# Interface mutations in an antibody Fv modelled against a fungal SHSP domain

The binder covered a stretch of β-strands, with adjoining loops and helical segments, on an SHSP domain-containing protein from Agaricomycetes. This surface offered aromatic and small side chains for packing, several charged residues and accessible backbone groups.

Target sequence: MCLRTSPSEYKFIAHLREGLSPEMVTVYAKRRCRLAIVVDAWHLEQDSHHEWEIAFTPQDVDMASIRAHLESDGQLNVTVQRRREADPENISPPMFL

Starting Fv: VH: QVQLQESGPGLVKPSETLSLTCTVSGFSVSNSDWHWVRQAPGKGLEWLGVIFKDGNTNYNTPFTSRLTISVDTSKNQFSLKLSSVTAADTAVYYCARLFAYFLPHWGQGTLVTVSS VL: EIVLTQSPDFQSVTPKEKVTITCRASQSVYMSLHWYQQKPDQSPKLLIKHVSQLHSGIPSRFSGSGSGTDFTLTINSLEAEDAATYYCQQYENKRMTFGQGTKLEIK

Computed backbone of the complex, before any changes:
Amino acid sequence: MCLRTSPSEYKFIAHLREGLSPEMVTVYAKRRCRLAIVVDAWHLEQDSHHEWEIAFTPQDVDMASIRAHLESDGQLNVTVQRRREADPENISPPMFL
Amino acid sequence: QVQLQESGPGLVKPSETLSLTCTVSGFSVSNSDWHWVRQAPGKGLEWLGVIFKDGNTNYNTPFTSRLTISVDTSKNQFSLKLSSVTAADTAVYYCARLFAYFLPHWGQGTLVTVSS
Amino acid sequence: EIVLTQSPDFQSVTPKEKVTITCRASQSVYMSLHWYQQKPDQSPKLLIKHVSQLHSGIPSRFSGSGSGTDFTLTINSLEAEDAATYYCQQYENKRMTFGQGTKLEIK
Repeated sequence: MCLRTSPSEYKFIAHLREGLSPEMVTVYAKRRCRLAIVVDAWHLEQDSHHEWEIAFTPQDVDMASIRAHLESDGQLNVTVQRRREADPENISPPMFL
Repeated sequence: QVQLQESGPGLVKPSETLSLTCTVSGFSVSNSDWHWVRQAPGKGLEWLGVIFKDGNTNYNTPFTSRLTISVDTSKNQFSLKLSSVTAADTAVYYCARLFAYFLPHWGQGTLVTVSS
Repeated sequence: EIVLTQSPDFQSVTPKEKVTITCRASQSVYMSLHWYQQKPDQSPKLLIKHVSQLHSGIPSRFSGSGSGTDFTLTINSLEAEDAATYYCQQYENKRMTFGQGTKLEIK
């Protein structure tokens, strides 16, 4: 999974297997400004589960803005909006846990 | 696709044990947490309990003395037993699969009537 | 135990109108609040997960908002097929509870 950063958002990109459907993917906010990304390809016996957790600086992001979009080719895009009032000098990069 | 189907007797006598089975298709019963939820006629949804992947269980407080949830991996099934039933246990019983704190897959439900 | 209290219990509504259903938790569930639709003689159907995320195949007229203890399900332009009972659900500390339900009927 790779991260693309802009002033207004963080974008996380993963290349998953083809044939996944949107209900097999969920994203959600956890306490302490953590993002969970879960893929459960229940039709596969192997390589059926992937899970990522990312921590943000508390002031940096709007946790209610989390969105996920699964492309037909298996590319998963997860976006999180950045807060405009955040001071860039006090922001650490997102950390994969 | 993941499919769940409840089965068991539709009629149970008072004081006896209600026994239901949920047959899981399209997914291994060993790879998820499984829930039972019931709904008395005209009433809301009531959570009964869960069996976790590790075989441990957690039951809703009113049912801790009467409820047993178990798994049969060889048949790809999980089951509910509710002992000492009364008319208050008359309900539609649903099995459901947990994913990320919500229930995306439900059985069609089976009505169990407790009557003499 | 975390009690979920929905409001209203019942609402008779006109097609094309905006409908709002609330769910209040007795203690914080942060962002882990989910919504189901249930039509007569059917199983509950997942609508919205984690407050605001539409489940696959759910029409965009449904939306959710809130955090902590106060949550809202909104139907922006009611369709006749939306006549159903709606439930909120939480699963903190491995103990699940549902709201008491909100029944919507068409006038």

Structures and outcomes alike came from computational prediction, and none was measured. Binder residues carry the prefix H: (heavy chain) or L: (light chain), whereas unprefixed residues belong to the target. Numbering is sequential along each chain rather than by an antibody scheme. Each variant was made from and compared with the current lead, initially the starting Fv.

## H:F102K/L:S56I

The H:F102K/L:S56I variant was predicted to associate with the target far less readily than the starting Fv. Originally, H:F102 in CDR-H3 lay against T26, and L:S56 in CDR-L2 against P22 and E23. The variant could not be placed reliably. Burying a lysine charge may have been costly, but neither mutation was tested alone.

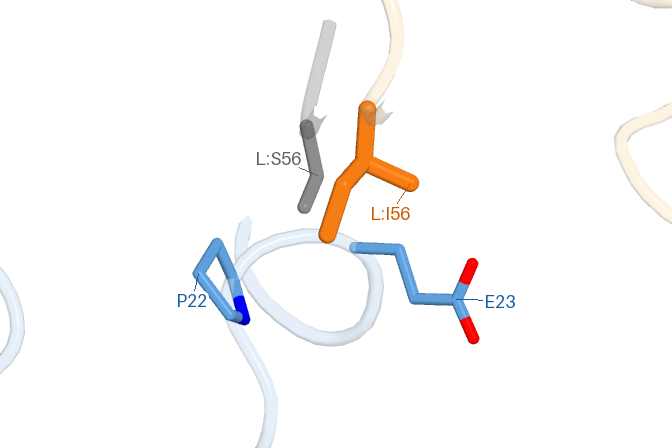
L:S56I near P22 and E23, with the old side chain in gray, the new one in orange and target residues in blue. These views use one predicted model apiece and draw its polar contacts as dashes; some don't hold up in repeat predictions, and the text doesn't count them.

## L:Y30K

The L:Y30K form performed far worse than the current lead in the prediction. The CDR-L1 tyrosine had rested along A29, K30 and R31 and hydrogen-bonded to the K30 backbone. No dependable pose emerged with lysine, which removed the ring and may have been repelled by the two basic target residues.

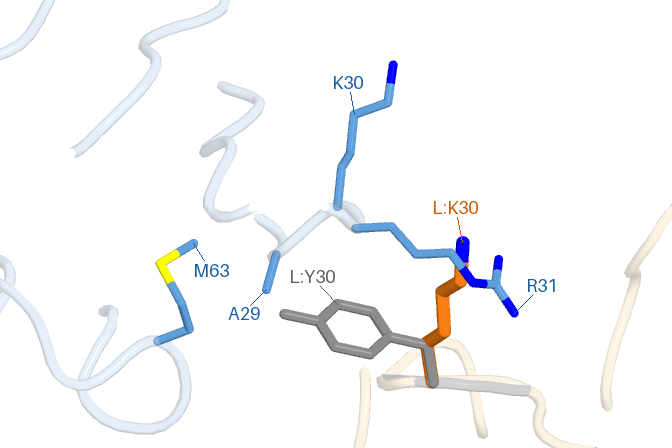
L:Y30K, overlaid on the earlier design's pose, with A29, K30, R31 and M63.

## H:N31R

The H:N31R variant was computed to bind more strongly and became the current lead. The CDR-H1 asparagine had made no consistent contact, whereas arginine hydrogen-bonded to S48 and the L44 backbone. Its greater length probably brought donor groups within reach of this loop. Elsewhere, L:M31 lost contact with A64, and L:S56 with P22.

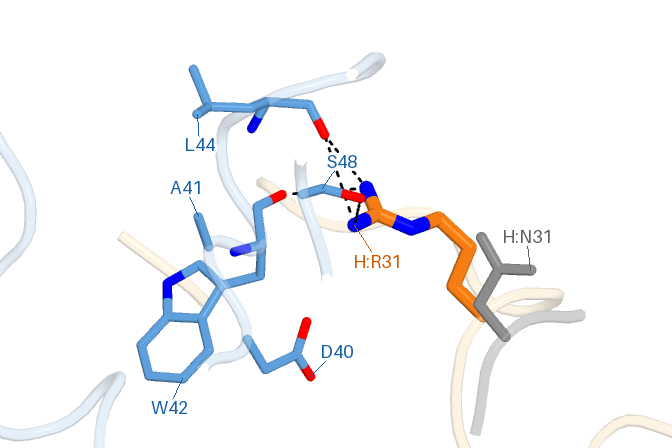
H:N31R with D40, W42, L44 and S48.

## L:Y30D

When modelled, L:Y30D appeared to impair binding severely. Aspartate kept contact with R31 and formed a salt bridge to it, but no longer covered A29 or K30. H:F99 gained W42, while H:F102 lost T26 and L:H55 lost E23. A complementary charge seemed a poor replacement for the ring's broad surface.

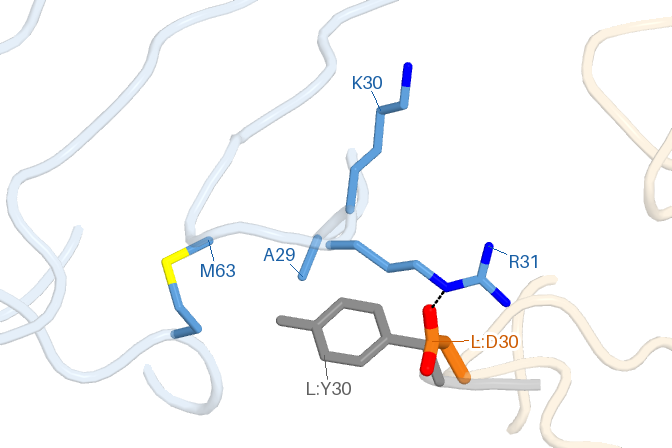
L:Y30D with A29, K30, R31 and M63.

## H:H105M/L:H50L

According to the model, H:H105M/L:H50L likely diminished binding greatly. H:H105 in CDR-H3 had leaned on W42, and L:H50 in CDR-L2 on Y28; the variant's position on the target was uncertain. Both mutations replaced a flat ring beside an aromatic target residue with an aliphatic chain, a plausible cost that could not be assigned to either alone.

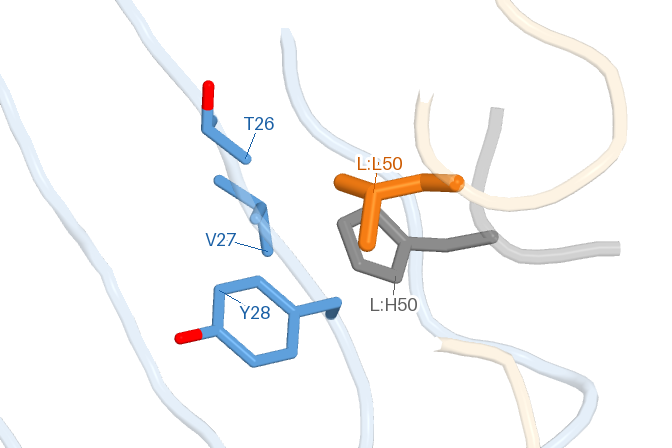
L:H50L with T26, V27 and Y28.

## L:S52N

The L:S52N variant was predicted to associate more readily than the current lead and replaced it. The CDR-L2 serine had only grazed R67, whereas the longer asparagine hydrogen-bonded to the A64 backbone. L:M31 regained A64, and L:Q53 moved its backbone hydrogen bond from V27 to I66. The amide may have helped secure this edge of the interface.

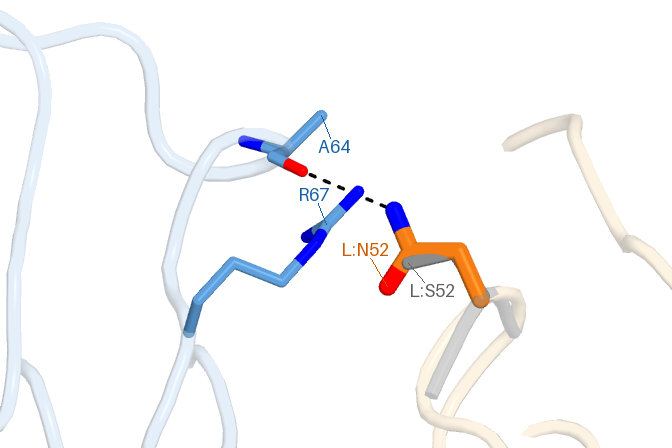
L:S52N with A64 and R67.

## H:R31S/H:F102N

The H:R31S/H:F102N form performed worse than the current lead in the calculation. Neither new residue held a stable contact, so the arginine's hydrogen bonds to L44 and S48 disappeared along with the phenylalanine's packing against T26. New contacts from H:A100 to T26 and from L:K49 to the V25 backbone apparently did not compensate. The share due to each mutation remained unresolved.

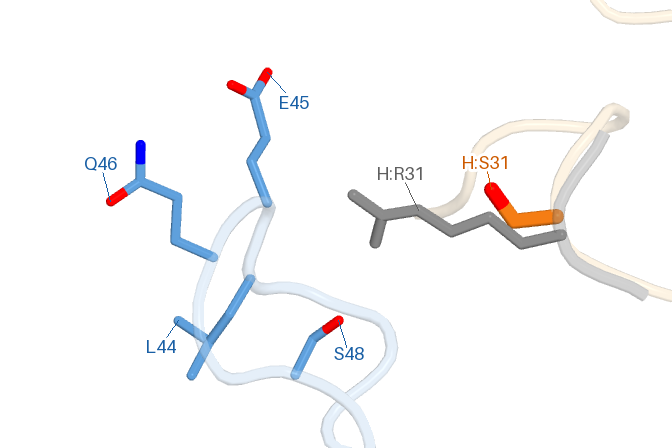
H:R31S with L44, E45, Q46 and S48.

## H:W34P/L:M31Y

Overall, the H:W34P/L:M31Y variant was expected to bind more strongly, and both mutations were carried forward. In CDR-L1, tyrosine kept the methionine's contacts with A29 and A64 and added M63. Neither H:W34 nor H:P34 in CDR-H1 engaged the target consistently.

Elsewhere, H:F99 gained W42, and hydrogen bonds formed from H:H105 to E23 and from L:Y30 to the K30 backbone. L:Q53 lost its bond to I66, and L:S56 its contact with E23. The new ring plausibly covered its nonpolar patch better, but an indirect contribution from proline could not be excluded.

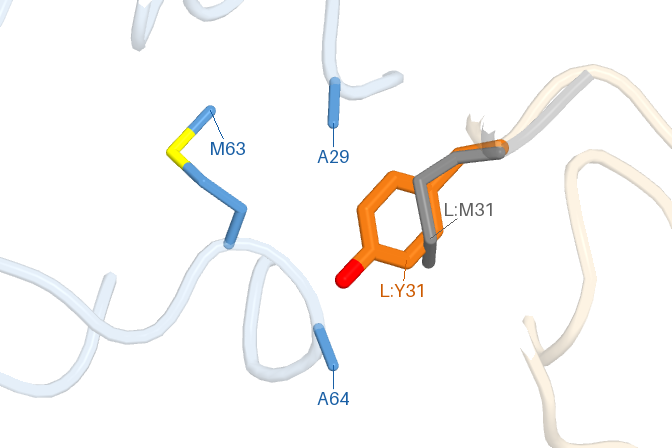
L:M31Y with A29, M63 and A64.

## L:E92Q

In the model, L:E92Q appeared to leave binding essentially unaffected, and it was not retained. The CDR-L3 glutamate had formed a salt bridge with R31, which the neutral glutamine scarcely reached. This ion pair therefore seemed to contribute little.

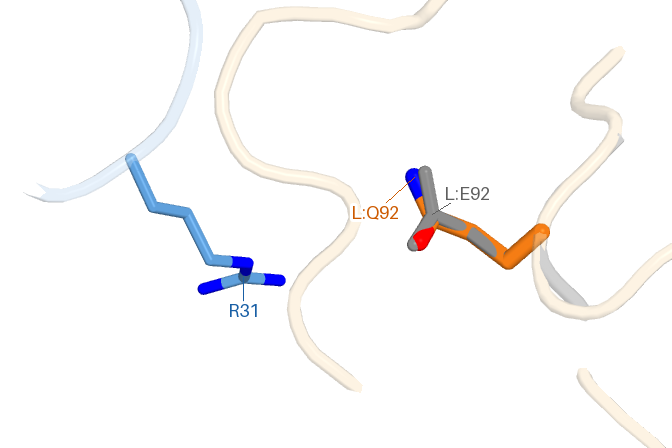
L:E92Q with R31.

## L:Y30I

The prediction indicated that L:Y30I likely diminished binding. Isoleucine still touched R31 but gave up A29 and K30, including the backbone hydrogen bond. The L:S28 backbone also lost a hydrogen bond to R31. A branched hydrophobic side chain apparently could not span this segment as the ring did.

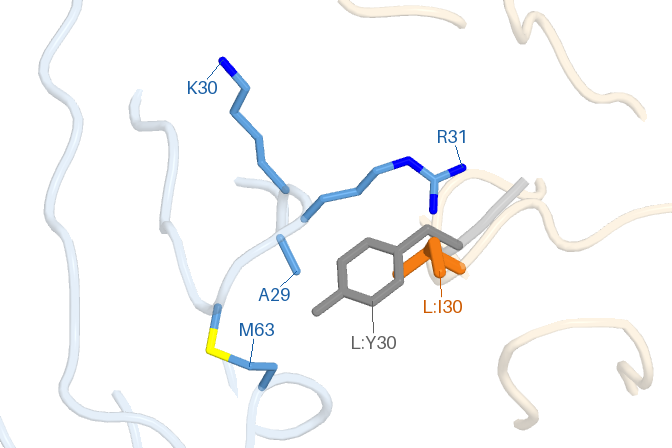
L:Y30I with A29, K30, R31 and M63.

## L:K49W

The L:K49W variant was predicted to associate far less readily than the current lead. This framework lysine had only brushed V25 and T26, whereas tryptophan pressed against T26 and V27. H:A100 gained T26, and L:H50 gained packing and a backbone hydrogen bond at A29. However, the lead's hydrogen bonds from L:Q53 to the V27 backbone and from H:H105 to E23 were lost. The bulky indole may have shifted its neighbours unfavorably despite the added contacts.

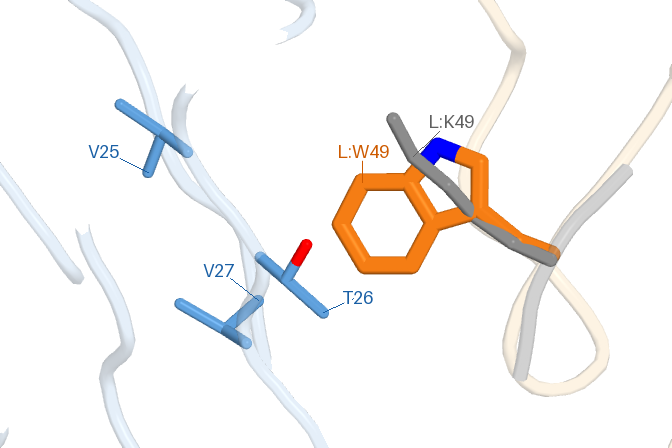
L:K49W with V25, T26 and V27.

## H:G26V

The modelled H:G26V form performed on a par with the current lead and was not kept. The CDR-H1 glycine had made marginal contact with W42 and H43, and valine settled against H43. L:H55 gained contact with E23 as H:H105 lost its hydrogen bond there. These changes were presumably minor or offsetting.

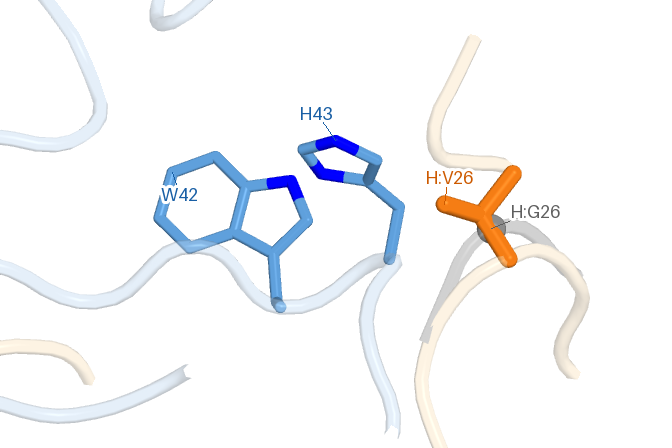
H:G26V with W42 and H43.

## L:Y31F

The L:Y31F variant was computed to bind about as strongly as the current lead, which stayed in place. Phenylalanine preserved the contacts with A29, M63 and A64, suggesting that this nonpolar patch had little use for the tyrosine hydroxyl.

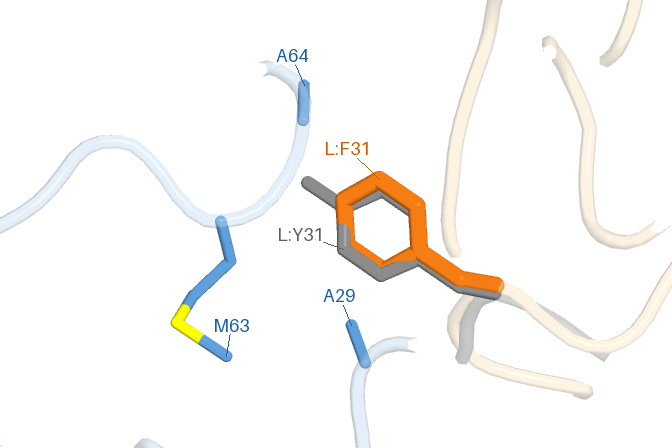
L:Y31F with A29, M63 and A64.

## L:Y30F

When modelled, L:Y30F appeared to make little difference to binding, and tyrosine was retained. Phenylalanine still covered A29, K30 and R31 but lacked the hydrogen bond to the K30 backbone. Alongside the lysine, aspartate and isoleucine variants, this pointed to the aromatic ring as the important feature.

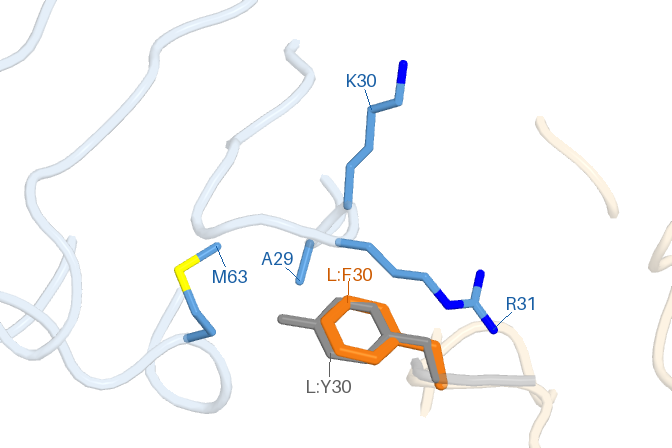
L:Y30F with A29, K30, R31 and M63.

## L:H50A

According to the model, L:H50A likely weakened binding. Histidine had rested against Y28, whereas alanine only skimmed V27 and Y28. L:S56 regained E23, and H:H105 lost its hydrogen bond to that residue. A methyl group was probably too small to replace the contact between the rings.

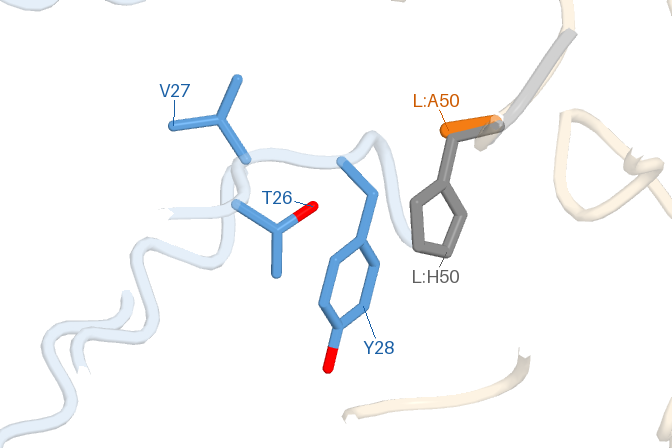
L:H50A with T26, V27 and Y28.

## L:N52W

The L:N52W variant was predicted to associate less readily than the current lead. Tryptophan exchanged the hydrogen bond to the A64 backbone for packing against A29, M63 and A64. Nearby, L:Y30 lost A29 but hydrogen-bonded to R31, L:Y31 reached K30, and L:Q53 bonded to the I66 backbone. The bonds from L:S28 to R31 and from H:H105 to E23 disappeared. The indole may have crowded a patch already occupied by the CDR-L1 rings.

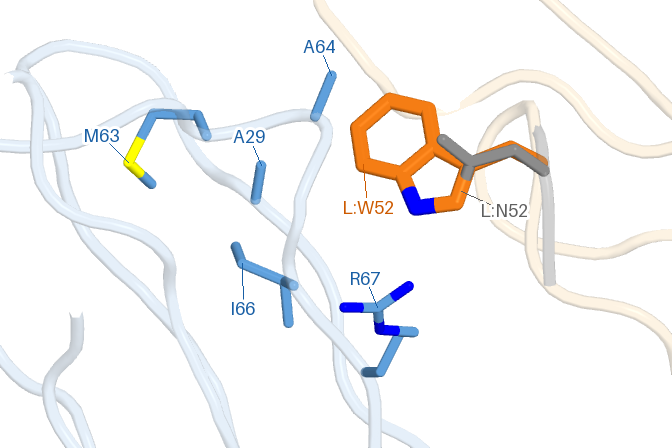
L:N52W with A29, M63, A64, I66 and R67.

## H:N31R/H:W34P/L:M31Y/L:S52N in combination

The best design of the series carried these four mutations. It was predicted to bind far better than the starting Fv, and its interface was modelled with confidence.

Final Fv: VH: QVQLQESGPGLVKPSETLSLTCTVSGFSVSRSDPHWVRQAPGKGLEWLGVIFKDGNTNYNTPFTSRLTISVDTSKNQFSLKLSSVTAADTAVYYCARLFAYFLPHWGQGTLVTVSS VL: EIVLTQSPDFQSVTPKEKVTITCRASQSVYYSLHWYQQKPDQSPKLLIKHVNQLHSGIPSRFSGSGSGTDFTLTINSLEAEDAATYYCQQYENKRMTFGQGTKLEIK

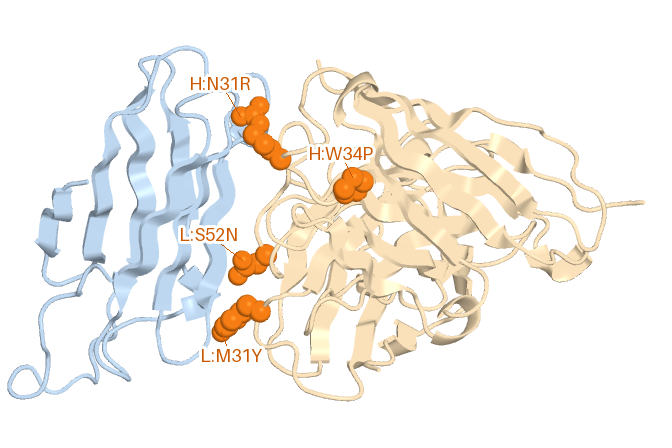
The whole final complex, with the target in pale blue, the binder in pale orange and side chains that differ from the start as orange spheres.

On the light chain, the predictions favored aromatic rings at L:30, along A29 to R31, and probably at L:31, against A29, M63 and A64. Tyrosine and phenylalanine served about equally at each. They also favored a compact amide at L:52 to reach the A64 backbone, and histidine at L:50 against Y28. The charge at L:92 appeared dispensable, and added packing at H:26 brought no benefit.

On the heavy chain, they favored a long hydrogen-bond donor, arginine, at H:31, reaching S48 and the backbone of L44 and E45. H:V2, H:F27, H:R97, H:F99 and H:H105 surrounded W42, with H:R97 also paired to D40. The rings of H:F99 and H:F102 covered T26, and that of H:Y101 met Y28. None of these residues around W42, T26 and Y28 was mutated singly, so their roles rested largely on the modelled structure.

The predictions disfavored charged or aliphatic replacements at L:30, truncation at L:50, tryptophan at L:49 or L:52, and the paired mutations that removed the ring at H:102 or H:105. Overall, they favored preserved aromatic packing and polar side chains sized to reach the target backbone over extra bulk in and beside CDR-L2.